User: The target is an RCK C-terminal domain-containing protein.

Target sequence: MREWALGAPGRIVTWPAPDAYVLVEGVLLRMRPDPPDMPPGTEVVVGQDTERRSLVAHRAAPGTGDGRAGDE

Starting antibody Fv, numbered sequentially along each chain: VH: EVQLVESGPSLVKPSQTLSLTCSVTGDSVTSSMWNWIRKFPGNKLEFMGYILKSGFTFYKPSLKSRISITRDTSKNQYFLQLNSVTAEDTATYYCARRYTYTPSDNVGMDYWGQGTSVTVSS VL: DIQMTQTTSSLSASLGDGITISCRASQDIIKLVNWYQQKPDGTVKLLIYYASNLHSGVPSRFSGSGSGTDYSLTISNLEQEDIATYFCQQAFDQNRTFGGGTKLEIK

Here is the predicted structure of the unmutated complex.
């Protein structure tokens, strides 16, 4: 598991089947999407399925990217 | 603006360690992915490896046994060490940044140093 | 390793022409390809990322296209400063391999 990616923002780049490809800091990672049907372009935050010790992509709330956009 | 400058010896003897420094201005070495690339005689480019914001490293598999990429945040520099060099390591070495803060689909290296020429010879 | 093949190692064209440089990946890389320009003095610039996105400050006469395994860089209205070698690079896996390069000469 790529522990360096935990908590990092990412973007879905393929339709899940059932895993998605996610760009995280310019590195392409494969992980389970949650919810499972996020389209390409969806912003995510990388989490962990601790029971399986694998990465999970969670839908990001607006403004949860890498932190700079929208700071006021 | 971001600027990268490679520095180090231009001549290294076979079996020695090649050590190069990339000095960065205009960005922090903890804020992006930082890469090493080399160009051989004959103009072929080879990706060597990188260090991420987190400190995680990746090395080209054929180099993995003798390469190290590290950084020094206080000097805003990152480094290449290549052990046990041979004449086949003669190349121009580049440091380069991959941008990590704007659109997630920017996977290119947007700033490169000018390159530093290294000859491995007796 | 994912191999990136640029079958044309050099080409010659006239000022004002358009050219297309091809790059083929050994597997589907889902548009994760970048294009770079290396000038004769050795300086390197990013032109195109993610197959078709123009990098900031690059003239609009440069464009990229492709999908799957087949990608191309198009340069229209060639200018003298376009004399360079052009490289594709895949970013699908961590070992970000380059193509062999295509040298452009202006005759």

Advisor: All structures and binding effects here are computed predictions rather than measurements.

User: What does H:p.Thr102Lys do in the heavy chain's CDR-H3?

Advisor: H:Thr102 only grazes the target's Asp66 (I leave target residues unprefixed). The predicted effect is strongly negative. The design has no reliable pose, so the reason is uncertain, but a long, positive lysine may fit poorly near Arg11.

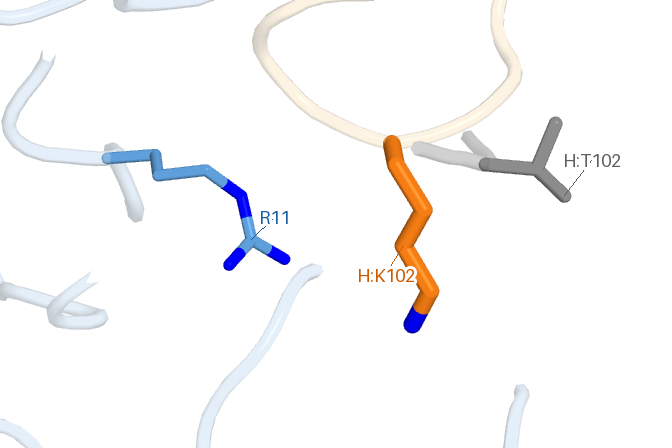
H:p.Thr102Lys laid onto the template's pose near Arg11, with the old side chain gray, the new one orange and target residues blue. These views use one predicted model apiece and draw its polar contacts as dashes; only those that persist from model to model count as bonds in the text.

User: What about H:p.Tyr50Thr with H:p.Leu52Arg, in CDR-H2?

Advisor: H:Tyr50 brushes Val27, while H:Leu52 rests against Trp4 and Val27. Predicted affinity falls sharply from that of the template, the best design so far. No dependable pose emerges. A charge on this hydrophobic patch could be costly, though neither mutation can be blamed individually.

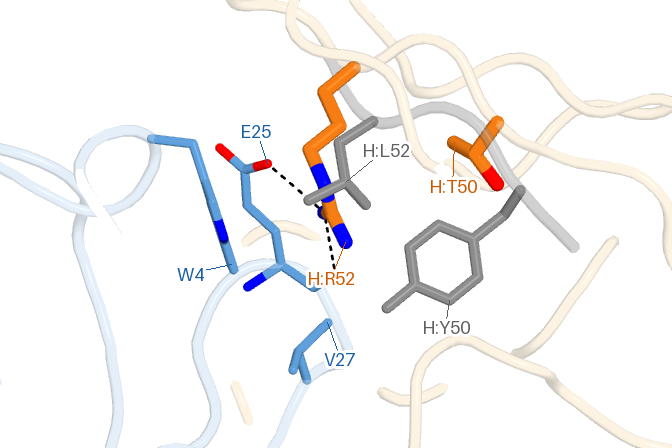
H:p.Leu52Arg and H:p.Tyr50Thr with Trp4, Glu25 and Val27.

User: And H:p.Thr100Val?

Advisor: H:Thr100, in CDR-H3, lightly touches Glu25 and Asp66. This design ranks far worse, and its placement on the target is uncertain. Valine keeps threonine's shape but replaces the hydroxyl with a methyl. The contacts do not explain so large an effect.

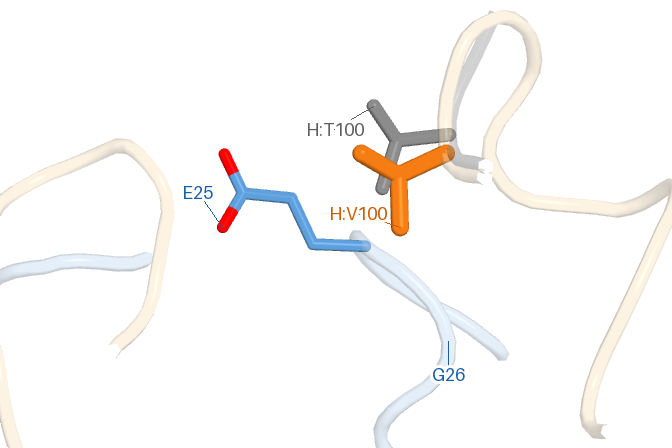
H:p.Thr100Val with Glu25 and Gly26.

User: Suppose H:p.Arg98Phe is paired with L:p.Arg96Ile in the light chain.

Advisor: H:Arg98 lies against Glu25 and hydrogen-bonds to its backbone, while L:Arg96, in CDR-L3, bonds to the backbone of Gly26. The pair is expected to hurt badly. The model finds no convincing pose. Neither new side chain can hydrogen-bond to that target loop, but their separate costs are unknown.

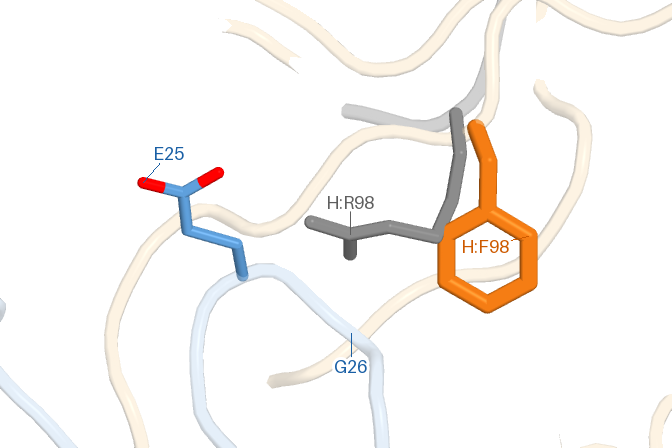
H:p.Arg98Phe laid onto the template's pose, with Glu25 and Gly26.

User: How does H:p.Leu52Tyr fare?

Advisor: It replaces the leucine that packs against Trp4 and Val27. Predicted affinity falls steeply, and the pose is unreliable. Tyrosine, like the earlier arginine, is larger and more polar than leucine, so this spot may prefer a compact hydrophobic side chain.

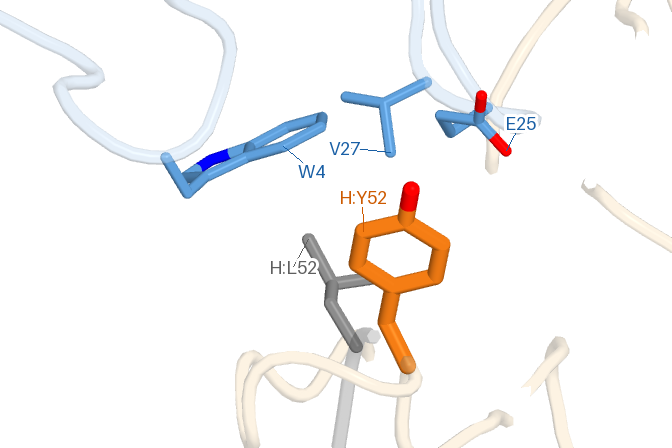
H:p.Leu52Tyr with Trp4, Glu25 and Val27.

User: What happens nearby with H:p.Ser54Phe?

Advisor: H:Ser54 makes only glancing contact with Trp4. The design ranks much worse, with no trustworthy pose. Aromatic rings can stack on tryptophan, but this position may lack the room or need serine's hydroxyl.

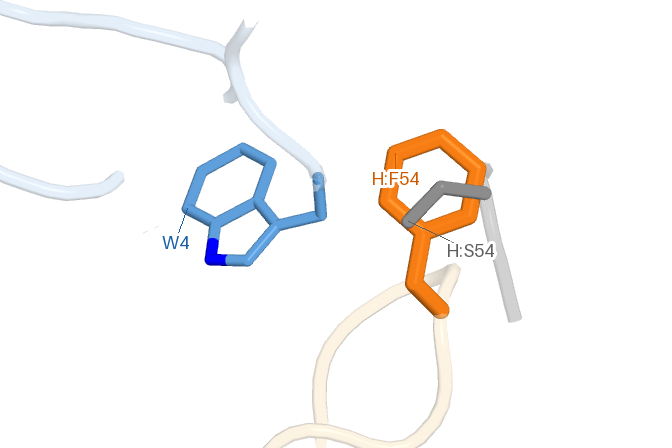
H:p.Ser54Phe with Trp4.

User: What if H:p.Arg98Thr accompanies H:p.Thr100Val?

Advisor: H:Arg98 holds the backbone of Glu25, and H:Thr100 skims Glu25 and Asp66. The predicted effect is strongly positive, and this design becomes the template.

H:Thr98 makes no lasting target contact, but H:Val100 packs against Glu25. H:Met33 now meets Gly26, H:Thr102 meets Gly10, and H:Lys53 forms a salt bridge with Asp66. H:Ser104 lets go of Arg11, and L:Leu32 of Leu23. Since the valine alone ranks far worse, the gain depends on changing H:Arg98, perhaps because a shorter side chain lets the loop resettle. Whether H:Thr98 would suffice alone is unknown.

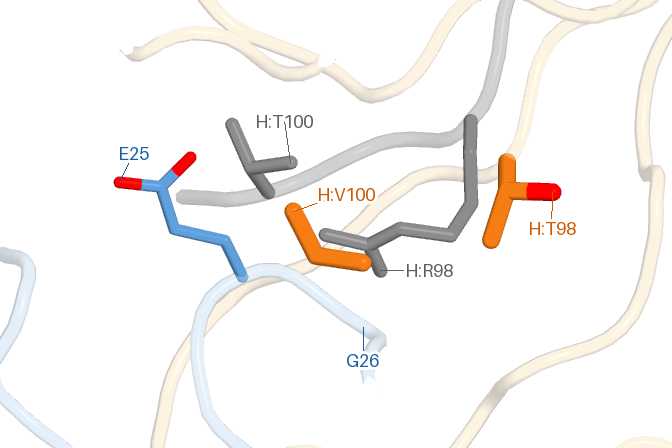
H:p.Thr100Val and H:p.Arg98Thr with Glu25 and Gly26.

User: How about H:p.Phe56Arg plus L:p.Ile30Phe?

Advisor: H:Phe56 in CDR-H2 lies on Trp4, and L:Ile30 in CDR-L1 touches Thr14 and Tyr21. Together the mutations are expected to hurt considerably. H:Arg56 still reaches Trp4, but L:Phe30 keeps only Thr14. Hydrogen bonds from H:Ser32 to Arg68 and from the H:Lys53 backbone to Glu25 also disappear. Either mutation could be shifting the binder.

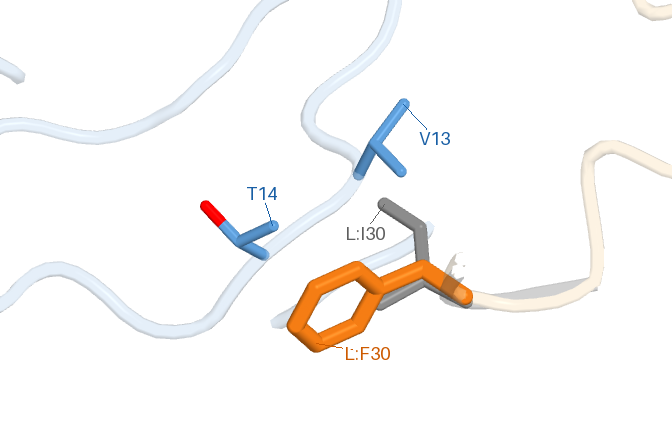
L:p.Ile30Phe with Val13 and Thr14, the old binder laid onto the new pose.

User: What does L:p.Phe92Leu change?

Advisor: L:Phe92, in CDR-L3, covers Tyr21 and Leu28. Predicted affinity holds about steady, so the template stays. Leucine keeps Tyr21 but not Leu28. H:Tyr101 picks up Ala69, and Asp66 trades its H:Lys53 salt bridge for a hydrogen bond to the H:Thr102 backbone. A smaller hydrophobic side chain seems adequate here.

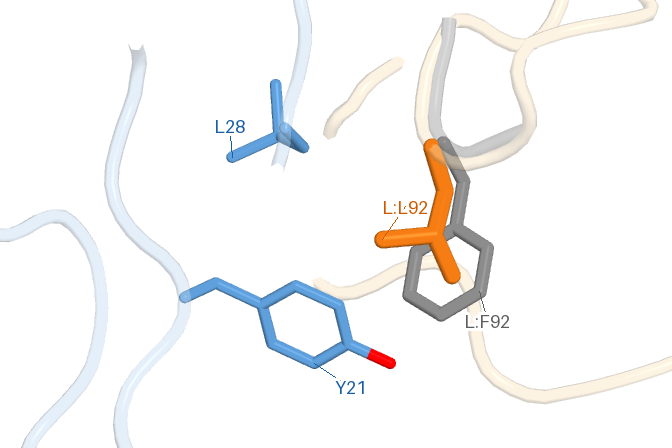
L:p.Phe92Leu with Tyr21 and Leu28.

User: And H:p.Pro103Glu together with L:p.Arg96Gly?

Advisor: The backbone of H:Pro103 hydrogen-bonds to Arg11, and L:Arg96 bonds to the Gly26 backbone. This design ranks far worse and has no well-defined pose. Losing proline may loosen CDR-H3, while glycine cannot supply arginine's bond. Both designs that replace L:Arg96 fare poorly, though each carries another mutation.

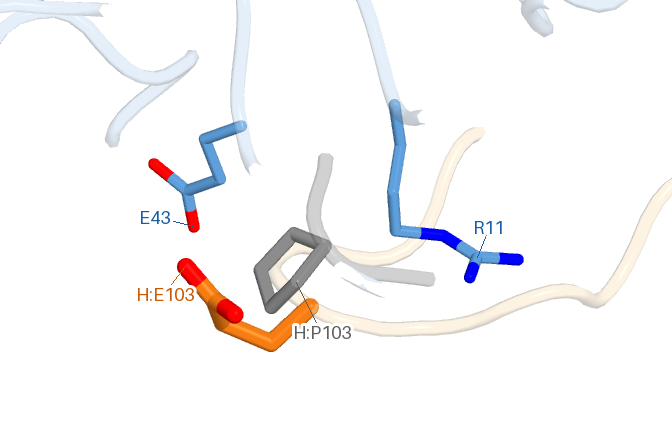
H:p.Pro103Glu laid onto the template's pose, with Arg11 and Glu43.

User: What is predicted for H:p.Val100Lys?

Advisor: H:Val100 packs against the acidic Glu25. With lysine, predicted affinity falls. Despite its opposite charge, the new residue finds no stable target contact. H:Asp27 and H:Ser32 lose their bonds to Arg68, and H:Met33 leaves Gly26. In this template, short-range packing seems more useful than a flexible positive charge.

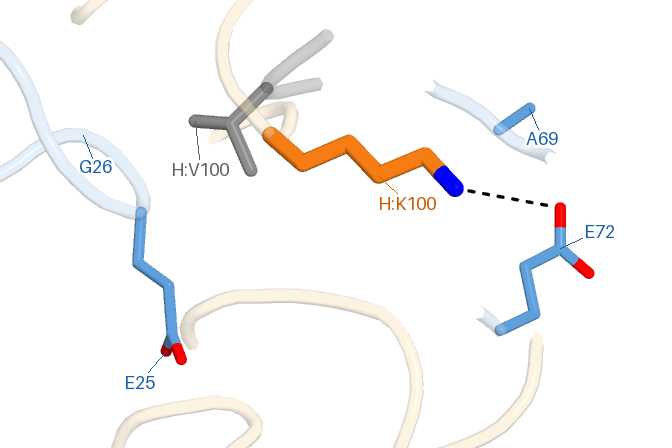
H:p.Val100Lys with Glu25, Gly26, Ala69 and Glu72.

User: What about H:p.Phe56Tyr?

Advisor: H:Phe56 sits against Trp4. The predicted effect is neutral, and the mutation is not kept. Tyrosine maintains that packing, and H:Tyr101 gains Ala69. The ring probably does the work, with little added by the hydroxyl.

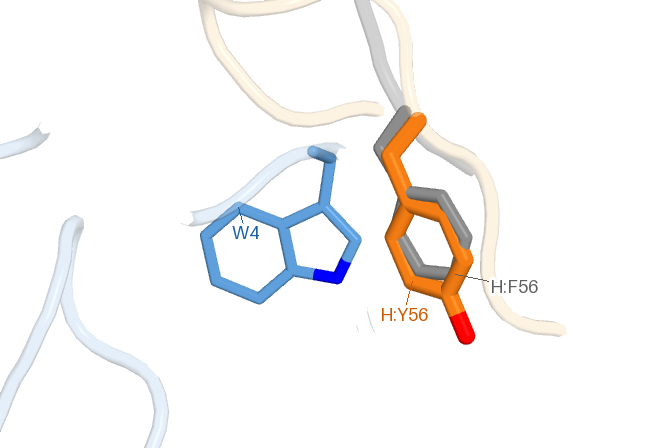
H:p.Phe56Tyr with Trp4.

User: How does H:p.Asp105Asn compare?

Advisor: H:Asp105, in CDR-H3, forms a salt bridge with Arg11. Predicted affinity rises, making this design the template. Asparagine hydrogen-bonds to Arg11 and packs against both it and Leu23. H:Tyr101 gains Ala69, while the bridge between H:Lys53 and Asp66 goes. A neutral amide sheds water more easily than a carboxylate, which may suit a site beside leucine.

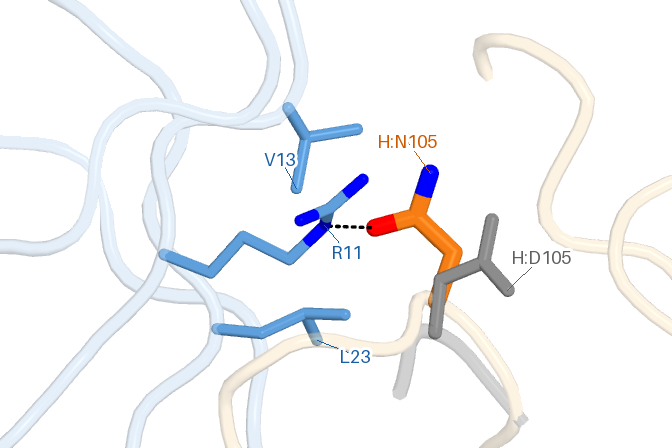
H:p.Asp105Asn with Arg11, Val13 and Leu23.

User: What does H:p.Tyr101Leu do?

Advisor: H:Tyr101, also in CDR-H3, spreads across Asp66, Arg68, Ala69 and Gly70. The design ranks about level with the template, which stays. Leucine merely brushes Asp66. H:Pro103 gains Gly10, while H:Thr102 loses Pro9 and Gly10, and H:Leu52 loses Glu25. The ring's contacts with the target's possibly flexible tail seem to be worth little.

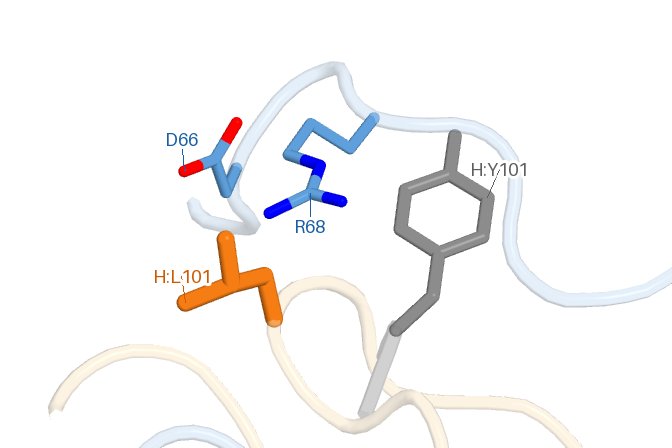
H:p.Tyr101Leu with Asp66 and Arg68, the old binder laid onto the new pose.

User: And H:p.Ser104Gly, in the same loop?

Advisor: H:Ser104 has only faint contact with Arg11, Leu23 and Asp71. The mutation is expected neither to help nor to hurt, and it is set aside. Glycine still grazes Arg11. H:Val100 gains Gly26 and H:Asn105 gains Val13, while H:Tyr101 leaves Ala69 and H:Thr102 leaves Pro9 and Gly10. The serine side chain appears dispensable.

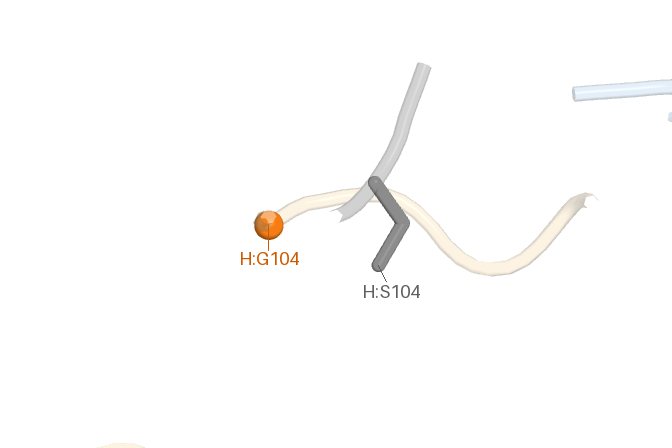
H:p.Ser104Gly, the old binder laid onto the new pose, with no target residue close enough to draw.

User: What about H:p.Tyr101Arg?

Advisor: This replaces the ring lying along Asp66, Arg68, Ala69 and Gly70. Predicted affinity is essentially unchanged, and so is the template. Arginine makes no persistent target contact. H:Leu52 and H:Ser54 lose Glu25, and H:Tyr99 loses Arg68. As with leucine, this suggests the position contributes little.

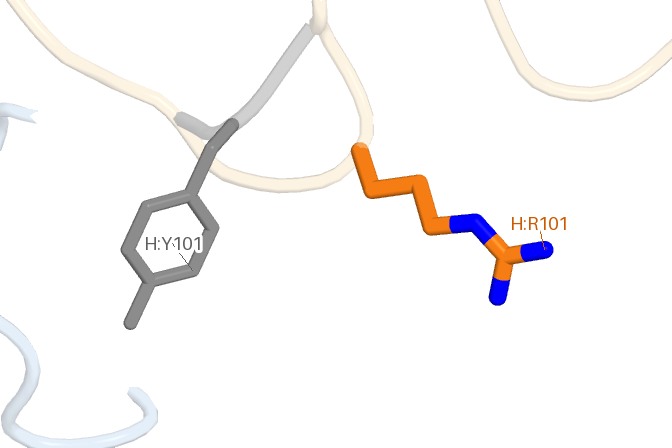
H:p.Tyr101Arg, the old binder laid onto the new pose, with no target residue near enough to show.

User: What happens with L:p.Leu32Phe?

Advisor: L:Leu32, in CDR-L1, packs against Leu28. The predicted effect is positive, and this design becomes the template. Phenylalanine keeps Leu28 and also reaches Val13, probably covering more of the hydrophobic surface. H:Val100 gains Gly26, and H:Thr102 packs and hydrogen-bonds with Arg11. H:Met33 gives up Gly26, and H:Tyr101 gives up Arg68 and Ala69.

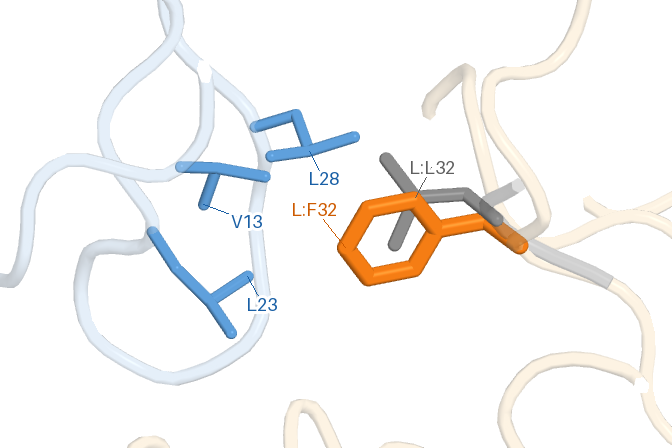
L:p.Leu32Phe with Val13, Leu23 and Leu28.

User: Which design is best overall?

Advisor: The one carrying H:p.Arg98Thr, H:p.Thr100Val, H:p.Asp105Asn and L:p.Leu32Phe. It ranks far better than the start, and its interface is predicted with confidence.

Its sequence is: VH: EVQLVESGPSLVKPSQTLSLTCSVTGDSVTSSMWNWIRKFPGNKLEFMGYILKSGFTFYKPSLKSRISITRDTSKNQYFLQLNSVTAEDTATYYCARTYVYTPSNNVGMDYWGQGTSVTVSS VL: DIQMTQTTSSLSASLGDGITISCRASQDIIKFVNWYQQKPDGTVKLLIYYASNLHSGVPSRFSGSGSGTDYSLTISNLEQEDIATYFCQQAFDQNRTFGGGTKLEIK

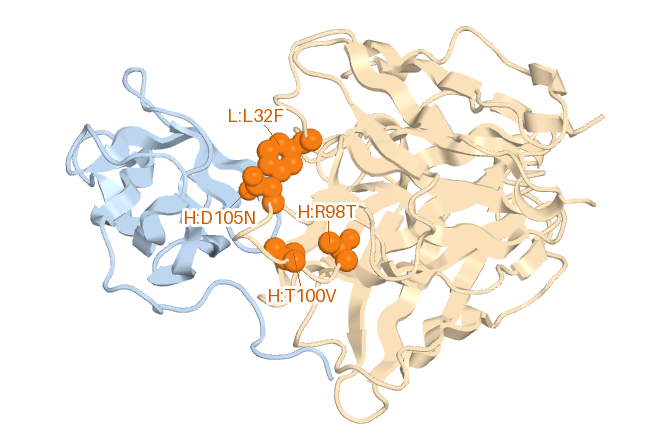
The final complex, with the target pale blue, the binder pale orange and side chains that differ from the start as orange spheres.

User: What does this target want from a binder?

Advisor: The predictions favor hydrophobic cover for Val13, Tyr21, Leu23 and Leu28, supplied by L:Ile30, L:Phe32, H:Val107 and either phenylalanine or leucine at L:92. Around Trp4 and Val27, they favor leucine at H:52 and an aromatic ring at H:56.

At Glu25 and Gly26, they favor the short H:Thr98 and H:Val100 together, with hydrogen bonds from H:Ser54 and probably L:Arg96. Near Arg11, they favor neutral polar residues: threonine at H:102, and asparagine over aspartate at H:105, although that asparagine is not among the final model's main contacts. H:Asp27 pairs with Arg68, while H:101 and H:104 tolerate the substitutions tried.

They argue against tyrosine at H:52, phenylalanine at H:54, lysine at H:100 or H:102, and H:Val100 while H:Arg98 remains.